Redesigning an antibody Fv against a TPR repeat-containing protein

The target was a TPR repeat-containing protein from Desulfatibacillum aliphaticivorans: MLGKFDQAEPLYKRAMQITEKTYGRNNPNTANVLFNTGLLCYSRKEYKKAVELVAEATDIMEKTLGADHPETIRYKDNLKNLRKMMD

The starting Fv, numbered sequentially along each chain, was: VH: QVQLVQSGAEVKKPGSSVKVSCKASGGTFRNYAISWVRQAPGQGLEWMGGILPKFRATNYAQKFQGRVTITADESTSTAYMELSSLRSEDTAVYYCARNRGGLEDLVGYFNASWGIWGQGTTVTVSS VL: QSALTQPASVSASPGQSITISCTGTSSDVVYFGYASWYQQHPGKAPKLLIFDVSKRPSGVSHRFSGSKSGNTASLTISGLQAEDEADYYCASANSDFRGVFGTGTKVTVL

Backbone model:
């Protein structure tokens, strides 16, 4: 509701730093963190940021698990729905 | 009020799978994360994973990655937890729990704040 | 791999206060800033006592309070009563959105 969860931004930046260090960039776990961070941005009505994060997560899933993998398809469906919110 | 009702007790052989259901009554199912927590006899609580039904966003504890699958059916307001390759160490009471915060307060979703709990499902794995 | 360490047991007499600590073992424990506390009586599901470090759900006694300092959260039970005899668990989430429980504390009312 507040749209300005200043406490939340440092949390997700720290989460991303740890995750990239632990798993590397191109890993489904990293995609999962980006996806969940996108949901947090969605809850704060930061729709452009949410789309950016989920799109990045989807790209990682495509590159790691493939375009036809059920999880990749799920990410694509959510990305499509988020993009419609911006119209 | 919102209640979570779980499926009944199960007795399973090692190597098999178990699927426990968790039906939510009242409230908006798709907007609230459901987590699964287990407790072996005489042991503490152990988070297994969870799902946010609207996005089918799942996360699993590292220990259970590859053996646990959590799903949700919005049409029946029911979450499921399936644990495969069962061992005697998987004997436990399995709980589902709903986060107190929904989509409008996802910070609550991310902070391990489970306000509503199912009654528990005893799963016994014996040879 | 993360765990939250709690004392195994704490005991006190009725009317006294106790404090249960919950300490993260890595820098990412309680990273999303918010410990929760659960009370569990034998044979029952856990009950949420405290969320977001110090907030009480409706219906939870003001005798329960929570605080945090660094990687340690604390639950204080003041005016200890017989029905407070139970197991208590802290919980939080790691930086990768995975939940984690504390090791649990058995509270005994003497």
């Amino acid at each position: 509701m507040l749209g300005k969860f200043d406490q939340a931004e440092p949390l997700y930046k720290r989460a991303m730093q740890i995750t990239e260090k632990t798993y590397g960039r191109n890993n489904p776990n990293t995609a999962n963190v980006l996806f969940n961070t996108g949901l947090l941005c969605y809850s704060r009505k930061e729709y452009k940021k949410a789309v950016e994060l989920v799109a990045e997560a989807t790209d990682i899933m495509e590159k790691t698990l493939g375009a036809d993998h059920p999880e990749t398809i799920r990410y694509k469906d959510n990305l499509k729905n988020l993009r419609k919110m911006m119209d | 009020q919102v209640q979570l009702v779980q499926s009944g007790a199960e007795v399973k052989k090692p190597g098999s799978s178990v699927k426990v259901s968790c039906k939510a009554s009242g409230g908006t199912f798709r907007n609230y994360a459901i987590s699964w927590v287990r407790q072996a006899p005489g042991q503490g609580l152990e988070w297994m994973g969870g799902i946010l039904p609207k996005f089918r966003a799942t996360n699993y504890a590292q220990k259970f990655q590859g053996r646990v699958t959590i799903t949700a059916d919005e049409s029946t307001s029911t979450a499921y937890m399936e644990l495969s390759s069962l061992r005697s160490e998987d004997t436990a009471v399995y709980y589902c729990a709903r986060n107190r915060g929904g989509l409008e307060d996802l910070v609550g979703y991310f902070n391990a704040s489970w306000g509503i709990w199912g009654q528990g499902t005893t799963v016994t794995v014996s040879s | 791999q993360s765990a939250l360490t709690q004392p195994a047991s704490v005991s006190a007499s009725p009317g006294q206060s106790i404090t249960i600590s919950c300490t993260g073992t890595s820098s990412d424990v309680v990273y999303f800033g918010y410990a929760s506390w659960y009370q569990q009586h034998p044979g029952k599901a856990p009950k949420l006592l405290i969320f977001d470090v110090s907030k009480r759900p409706s219906g939870v006694s003001h005798r329960f309070s929570g605080s945090k300092s660094g990687n340690t959260a604390s639950l204080t039970i003041s005016g200890l009563q017989a029905e407070d005899e139970a197991d208590y668990y802290c919980a939080s989430a790691n930086s990768d959105f995975r939940g984690v429980f504390g090791t649990g504390t058995k509270v005994t009312v003497l």

All structures and binding effects here are computed predictions, not measurements.

The first step made the replacements light G33D, S95A and D96Q. Light G33 had grazed target L11, light S95 had rested against target A15, and light D96 had brushed target Y23, N32 and V33. Binding was expected to be stronger than the starting design's, and this variant became the current lead. Light D33 made no lasting contact, but light A95 added target I18, and light Q96 hydrogen-bonded to target T19 and met N29. A methyl group and a neutral amide plausibly suited this patch, though no replacement was tested alone.

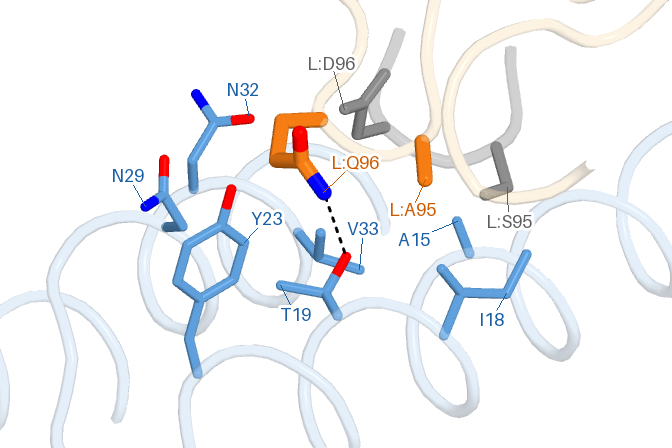
Light D96Q and S95A are shown with old side chains gray, new ones orange, and target residues, including A15, I18 and T19, blue. Each close-up shows one of several predicted models, with close polar atoms joined by dashes; only those that persist from model to model count as bonds in the text.

Next came heavy N59Q, at a hydrogen bond to target N32, and light Y34F, against target L11. In silico, affinity was on par with the current lead, which was retained. Both contacts survived, suggesting that the longer amide and the missing hydroxyl were tolerated.

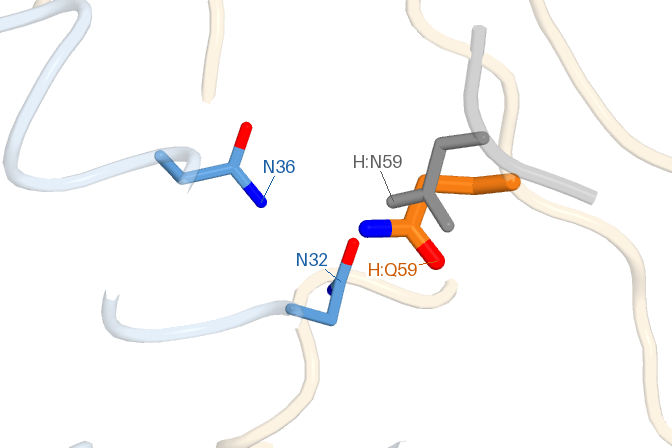
Heavy N59Q is shown with target N32 and N36.

Heavy L103D was then combined with light Y31E and Q96F. The leucine had skimmed target Y42 and S43, the tyrosine had touched target L11, and the glutamine had engaged target T19 and N29. With these swapped in, the Fv ended up a weaker predicted binder. Heavy D103 held no stable contact, light E31 stayed against target L11, and light F96 met target I18, T19 and Y23 without the hydrogen bond. The pose also shifted, obscuring the cause.

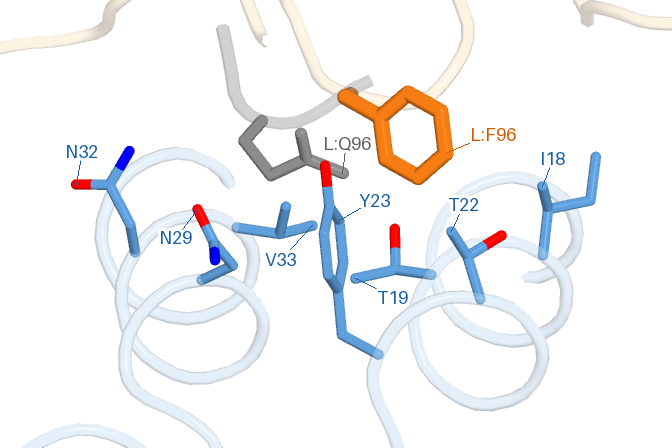
Light Q96F is shown with target I18, T19 and Y23.

The following step paired heavy V107R with light Y31F, whose old side chains had contacted target A8 and L11, respectively. The modelled association was stronger than in the current lead, and both replacements were carried forward. The arginine found no regular partner, whereas light F31 spread across target L11, Y12 and A15. Losing the hydroxyl may have let the ring settle against this largely nonpolar helical surface, although its contribution was not isolated.

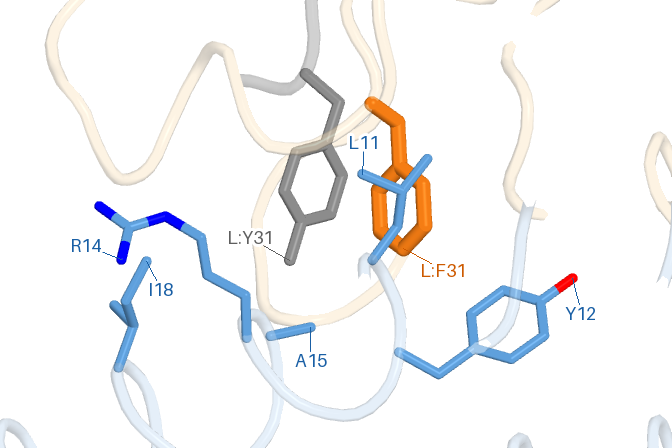
Light Y31F is shown with target L11, Y12 and A15.

Light S27Y and Q96L replaced a serine that had grazed target I18 and the glutamine that had bonded to target T19 and leaned on Y23. The pair was predicted to be detrimental to binding. Light Y27 hydrogen-bonded to target Y23, while light L96 touched target T19, Y23 and N29 and made a backbone bond to N32. However, light positions 95 and 96 both lost their hydrogen bonds to target T19, which perhaps outweighed the gains.

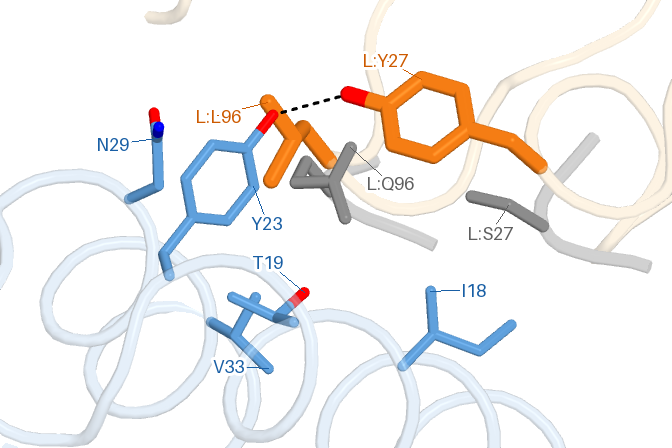
Light Q96L and S27Y are shown with target I18, T19 and Y23.

Heavy Y109F and light Q96D altered side chains that had hydrogen-bonded to target N36 and T19, respectively. For this variant, binding was expected to be far weaker than the current lead's. Heavy F109 had no persistent contact, and light D96 only brushed its surroundings. Phenylalanine lacks the bonding hydroxyl, and aspartate is shorter than glutamine and charged, so either could have contributed.

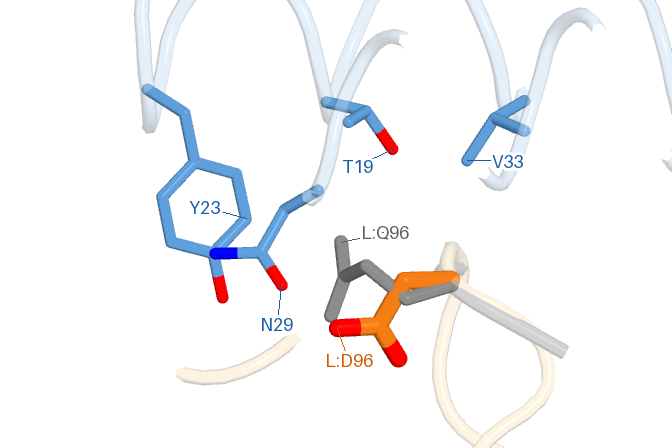
Light Q96D is shown with target T19, Y23 and V33.

Heavy A57F enlarged a small residue that had sat against target F35. Computed affinity improved, making this variant the current lead. The new ring kept target F35 and also reached N32 and Y75. As the only replacement, it accounted for the gain, probably by filling space beside two aromatic side chains that alanine had left open.

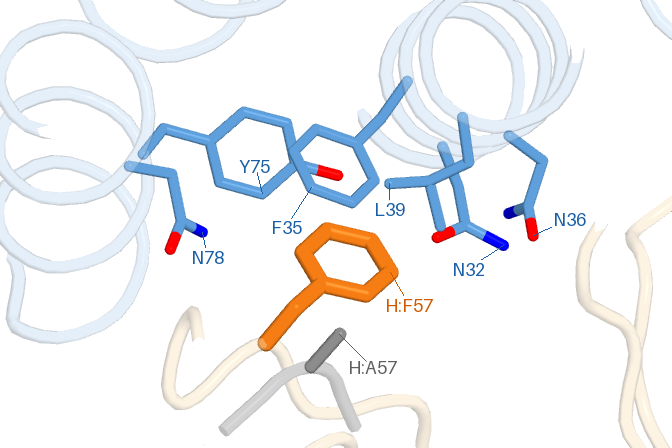
Heavy A57F is shown with target N32, F35 and Y75.

In the same loop, heavy L52V and F55M followed. The leucine had scarcely met target L39, while the phenylalanine had covered target L39, Y42, N78, L82 and M85, with a backbone hydrogen bond to N78. These swaps left a weaker binder in the prediction. The valine lost touch, and the methionine retained only target L39, Y42 and L82. A flexible chain seemingly filled this broad site less well than a ring.

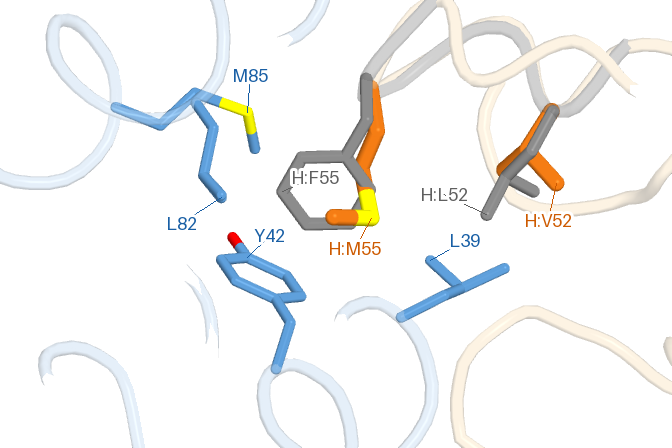
Heavy F55M and L52V are shown with target L39, Y42 and L82, with the old binder overlaid on the new pose.

Heavy F57A and Y109F changed the ring against target N32, F35 and Y75 and the tyrosine against target L39. The modelled interaction was weaker than in the current lead. Heavy A57 kept only target F35, while heavy F109 still met target L39. Undoing the earlier gain was the simplest explanation, though light V30 and F31 also lost contacts.

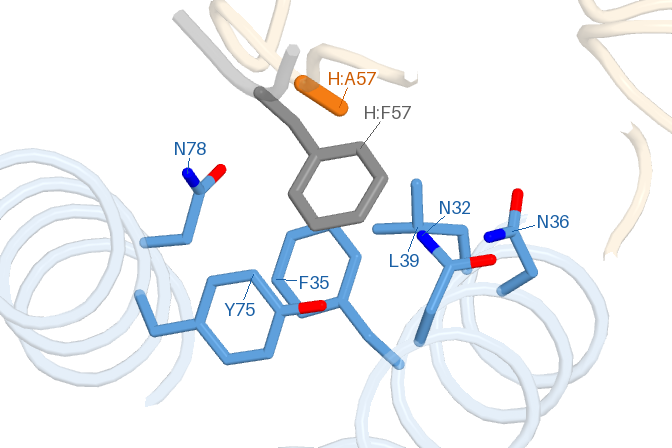
Heavy F57A is shown with target N32, F35 and Y75.

Light Y34F was next tried with light A95V. The tyrosine had touched target L11, and the alanine had nestled against target A15 and I18 with a backbone bond to T19. The combination was predicted to be highly detrimental to binding. Both residues kept their nonpolar contacts, but the backbone bond disappeared. Since light Y34F had appeared tolerable earlier, the branched valine was the likelier cause, perhaps being too bulky so near the helix.

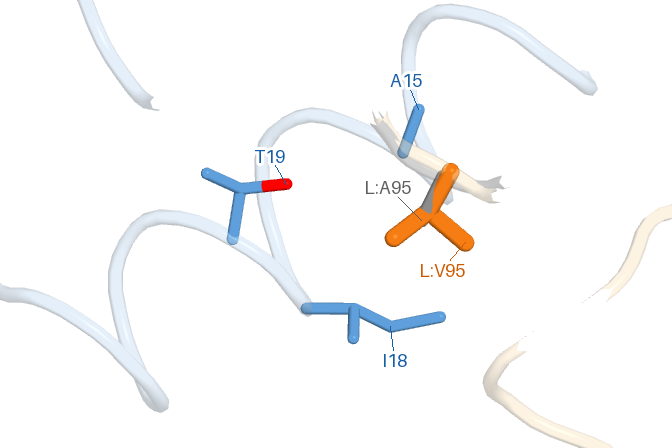
Light A95V is shown with target A15, I18 and T19.

Heavy D105T and light V30Y replaced an aspartate in faint contact with target S43 and a valine against target R14 and A15. Expected binding was much weaker than the current lead's. The threonine grazed target F5, while the tyrosine covered target L11, R14, A15 and I18 and hydrogen-bonded to the helix backbone. Light F31 and Y34 lost contacts, so the large ring may have displaced its neighbours.

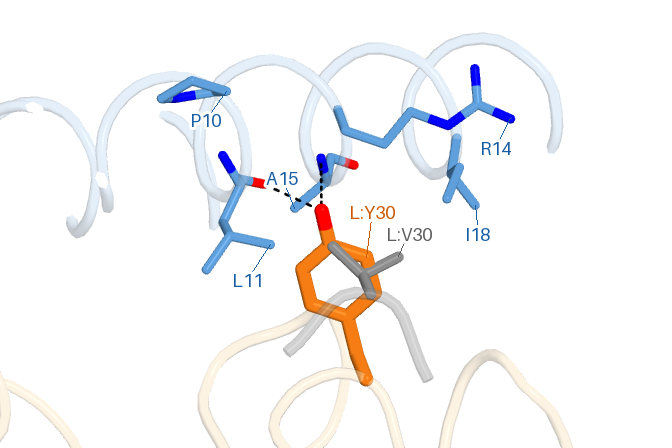
Light V30Y is shown with target L11, R14 and A15.

Light Q96E was tested alone. The glutamine had hydrogen-bonded to target T19, touched Y23 and N29, and made a backbone bond to N32. In silico, affinity declined sharply relative to the current lead. Glutamate kept the backbone bond but hydrogen-bonded to target Y23 instead of T19. Because the two side chains are nearly the same shape, the site probably needed the amide's hydrogen-bond donor, disfavored a negative charge, or both.

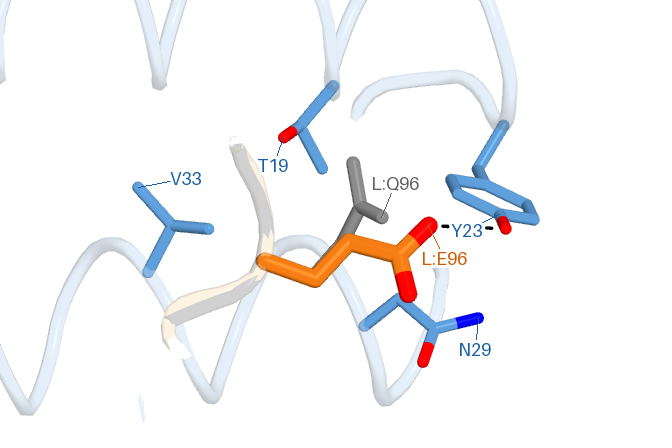
Light Q96E is shown with target T19, Y23 and N29.

Another step combined heavy K54V and G108Q with light F97Q. The lysine had bonded to target Y42 and touched M85, the glycine had skimmed target Y12, L40 and S43, and the phenylalanine had lain against target Y12, V33 and N36. The Fv ended up a far weaker predicted binder. Neither new heavy residue held a contact, and light Q97 hydrogen-bonded to target N36 but lost V33. Reduced nonpolar burial was one plausible cause among several.

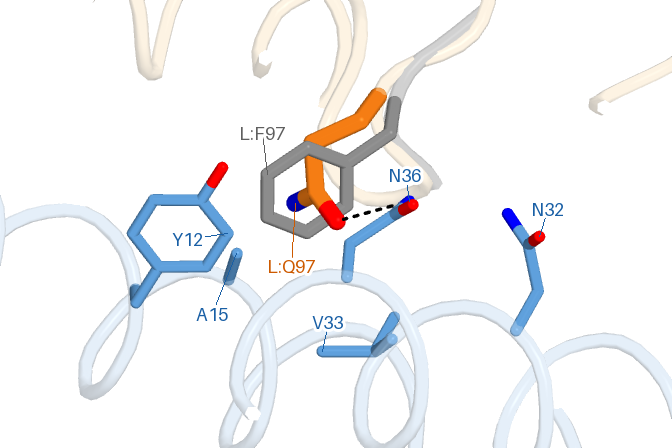
Light F97Q is shown with target Y12, V33 and N36.

Heavy R107K and light F97Y changed an arginine that by then made a backbone bond to target Y12, and the same ring against target Y12, V33 and N36. The computed association was weaker than in the current lead. Light Y97 hydrogen-bonded to target T37 but left Y12, and heavy K107 lay near target K4. Charge repulsion or a repositioned ring could have explained the decline.

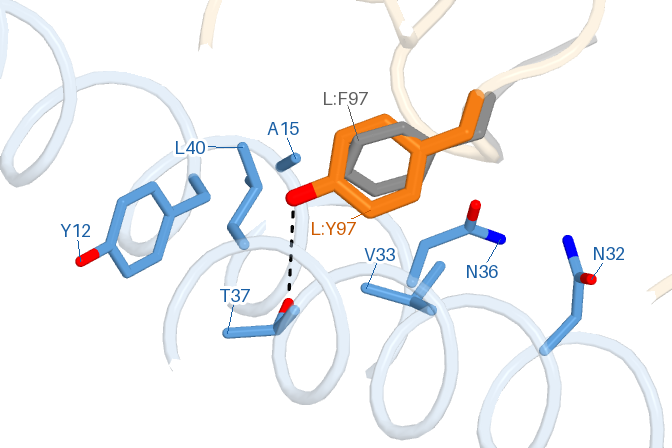
Light F97Y is shown with target Y12, N36 and T37.

Heavy G102S and L106S replaced a glycine without a regular partner and a leucine against target F5. The pair was predicted to benefit binding and entered the current lead. Heavy S102 brushed target S43, and heavy S106 made a backbone hydrogen bond to target R44. Elsewhere, heavy R56 gained one to target R74. Small polar residues may have helped the loop settle, but their separate effects were unknown.

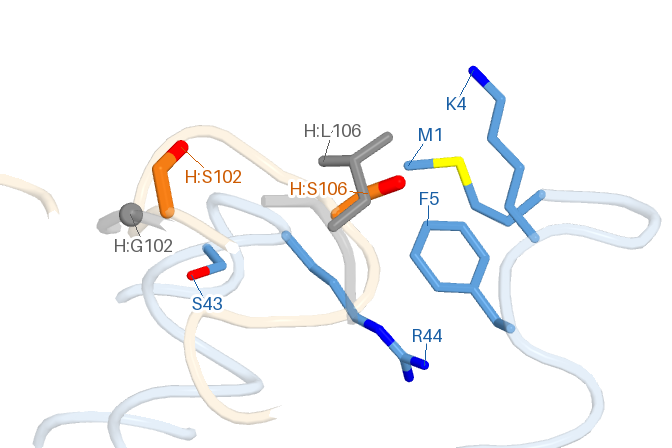
Heavy L106S and G102S are shown with target F5, S43 and R44.

Heavy D105M replaced the aspartate that had only grazed target S43. Binding was expected to be weaker than the current lead's. Methionine made no lasting contact, so direct contacts explained little. Changes elsewhere, including loss of the bond between heavy R56 and target R74, suggested an indirect effect.

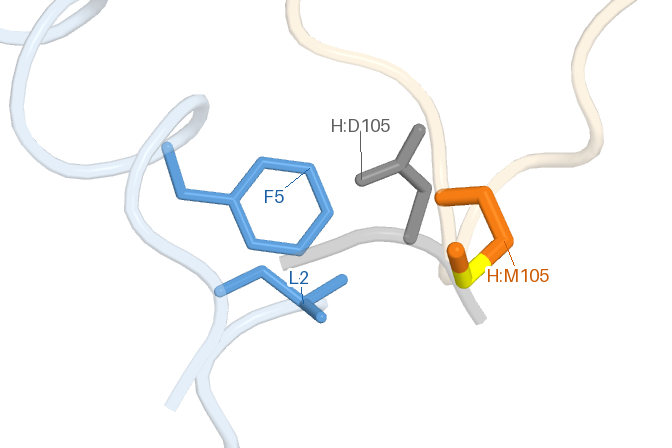
Heavy D105M is shown with target L2 and F5.

Heavy R107N was paired with heavy Y109F. The arginine had lightly touched target A8 and L40, and the tyrosine had bonded to target N36 while resting on L39. Computed affinity fell below the current lead's. Heavy N107 met target K4, and heavy F109 kept only target L39. The missing hydroxyl bond may have mattered, as may lost backbone bonds to target S43 and R44.

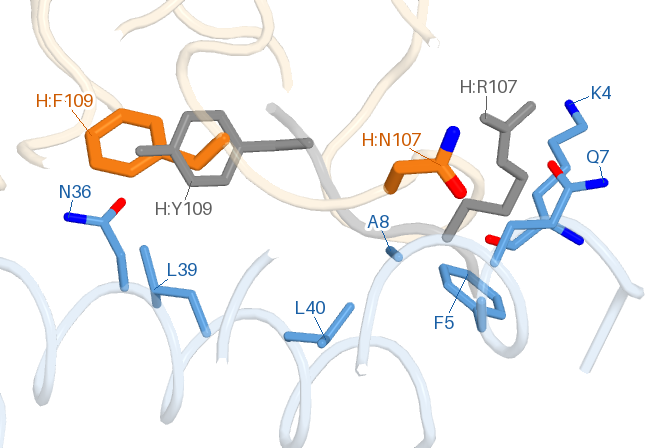
Heavy R107N and Y109F are shown with target K4, N36 and L39.

Heavy L103F and S106D were joined by light D33N. The leucine had touched target Y42 with a backbone bond to S43, the serine had bonded to target R44, and the aspartate had come to rest against target L11. These swaps produced a much weaker binder in the model. Heavy F103 met target L39 and S43, but the other two residues disengaged. Disruption of the heavy loop's hydrogen bonds was a likely contributor.

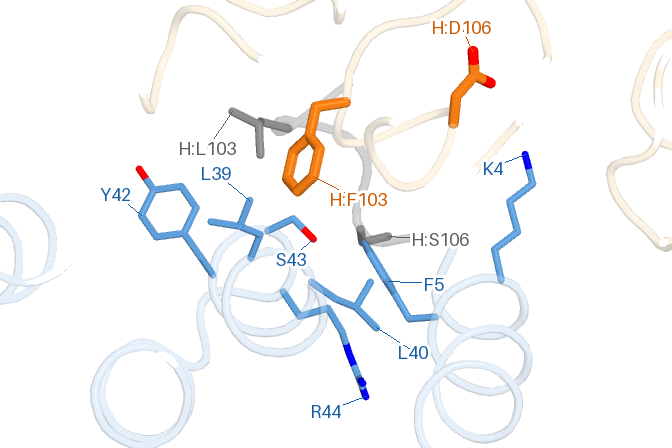
Heavy L103F and S106D are shown with target Y42, S43 and R44.

The best design overall carried heavy A57F, G102S, L106S and V107R with light Y31F, G33D, S95A and D96Q. It was predicted to bind far more strongly than the starting Fv, through a confidently modelled interface.

Its sequence was: VH: QVQLVQSGAEVKKPGSSVKVSCKASGGTFRNYAISWVRQAPGQGLEWMGGILPKFRFTNYAQKFQGRVTITADESTSTAYMELSSLRSEDTAVYYCARNRGSLEDSRGYFNASWGIWGQGTTVTVSS VL: QSALTQPASVSASPGQSITISCTGTSSDVVFFDYASWYQQHPGKAPKLLIFDVSKRPSGVSHRFSGSKSGNTASLTISGLQAEDEADYYCASANAQFRGVFGTGTKVTVL

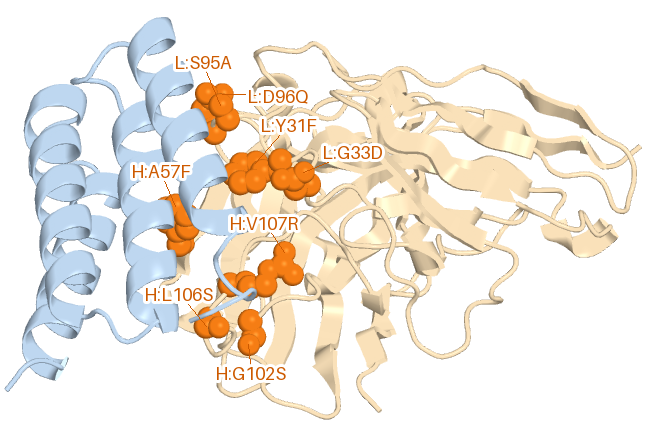
The final complex is shown with the target pale blue, the binder pale orange, and side chains that differ from the start as orange spheres.

Taken together, the predictions favored aromatic rings against the target's helices: heavy F55 at target L39, Y42 and L82, heavy F57 at target F35 and Y75, light F31 at target L11, Y12 and A15, and light F97 at target Y12, V33 and N36. Around target T19, they favored a small residue at light 95 and a neutral glutamine at light 96. They also leaned toward keeping heavy D105, the hydroxyl of heavy Y109 near target N36, and backbone bonds from heavy L103 and S106 to target S43 and R44.

The predictions disfavored acidic or hydrophobic residues at light 96, extra bulk at light 30 and 95, and polar groups at light 97, even where new hydrogen bonds formed. The preferences for heavy F57, heavy D105 and light Q96 had support from single replacements, while the rest were inferred from combined changes.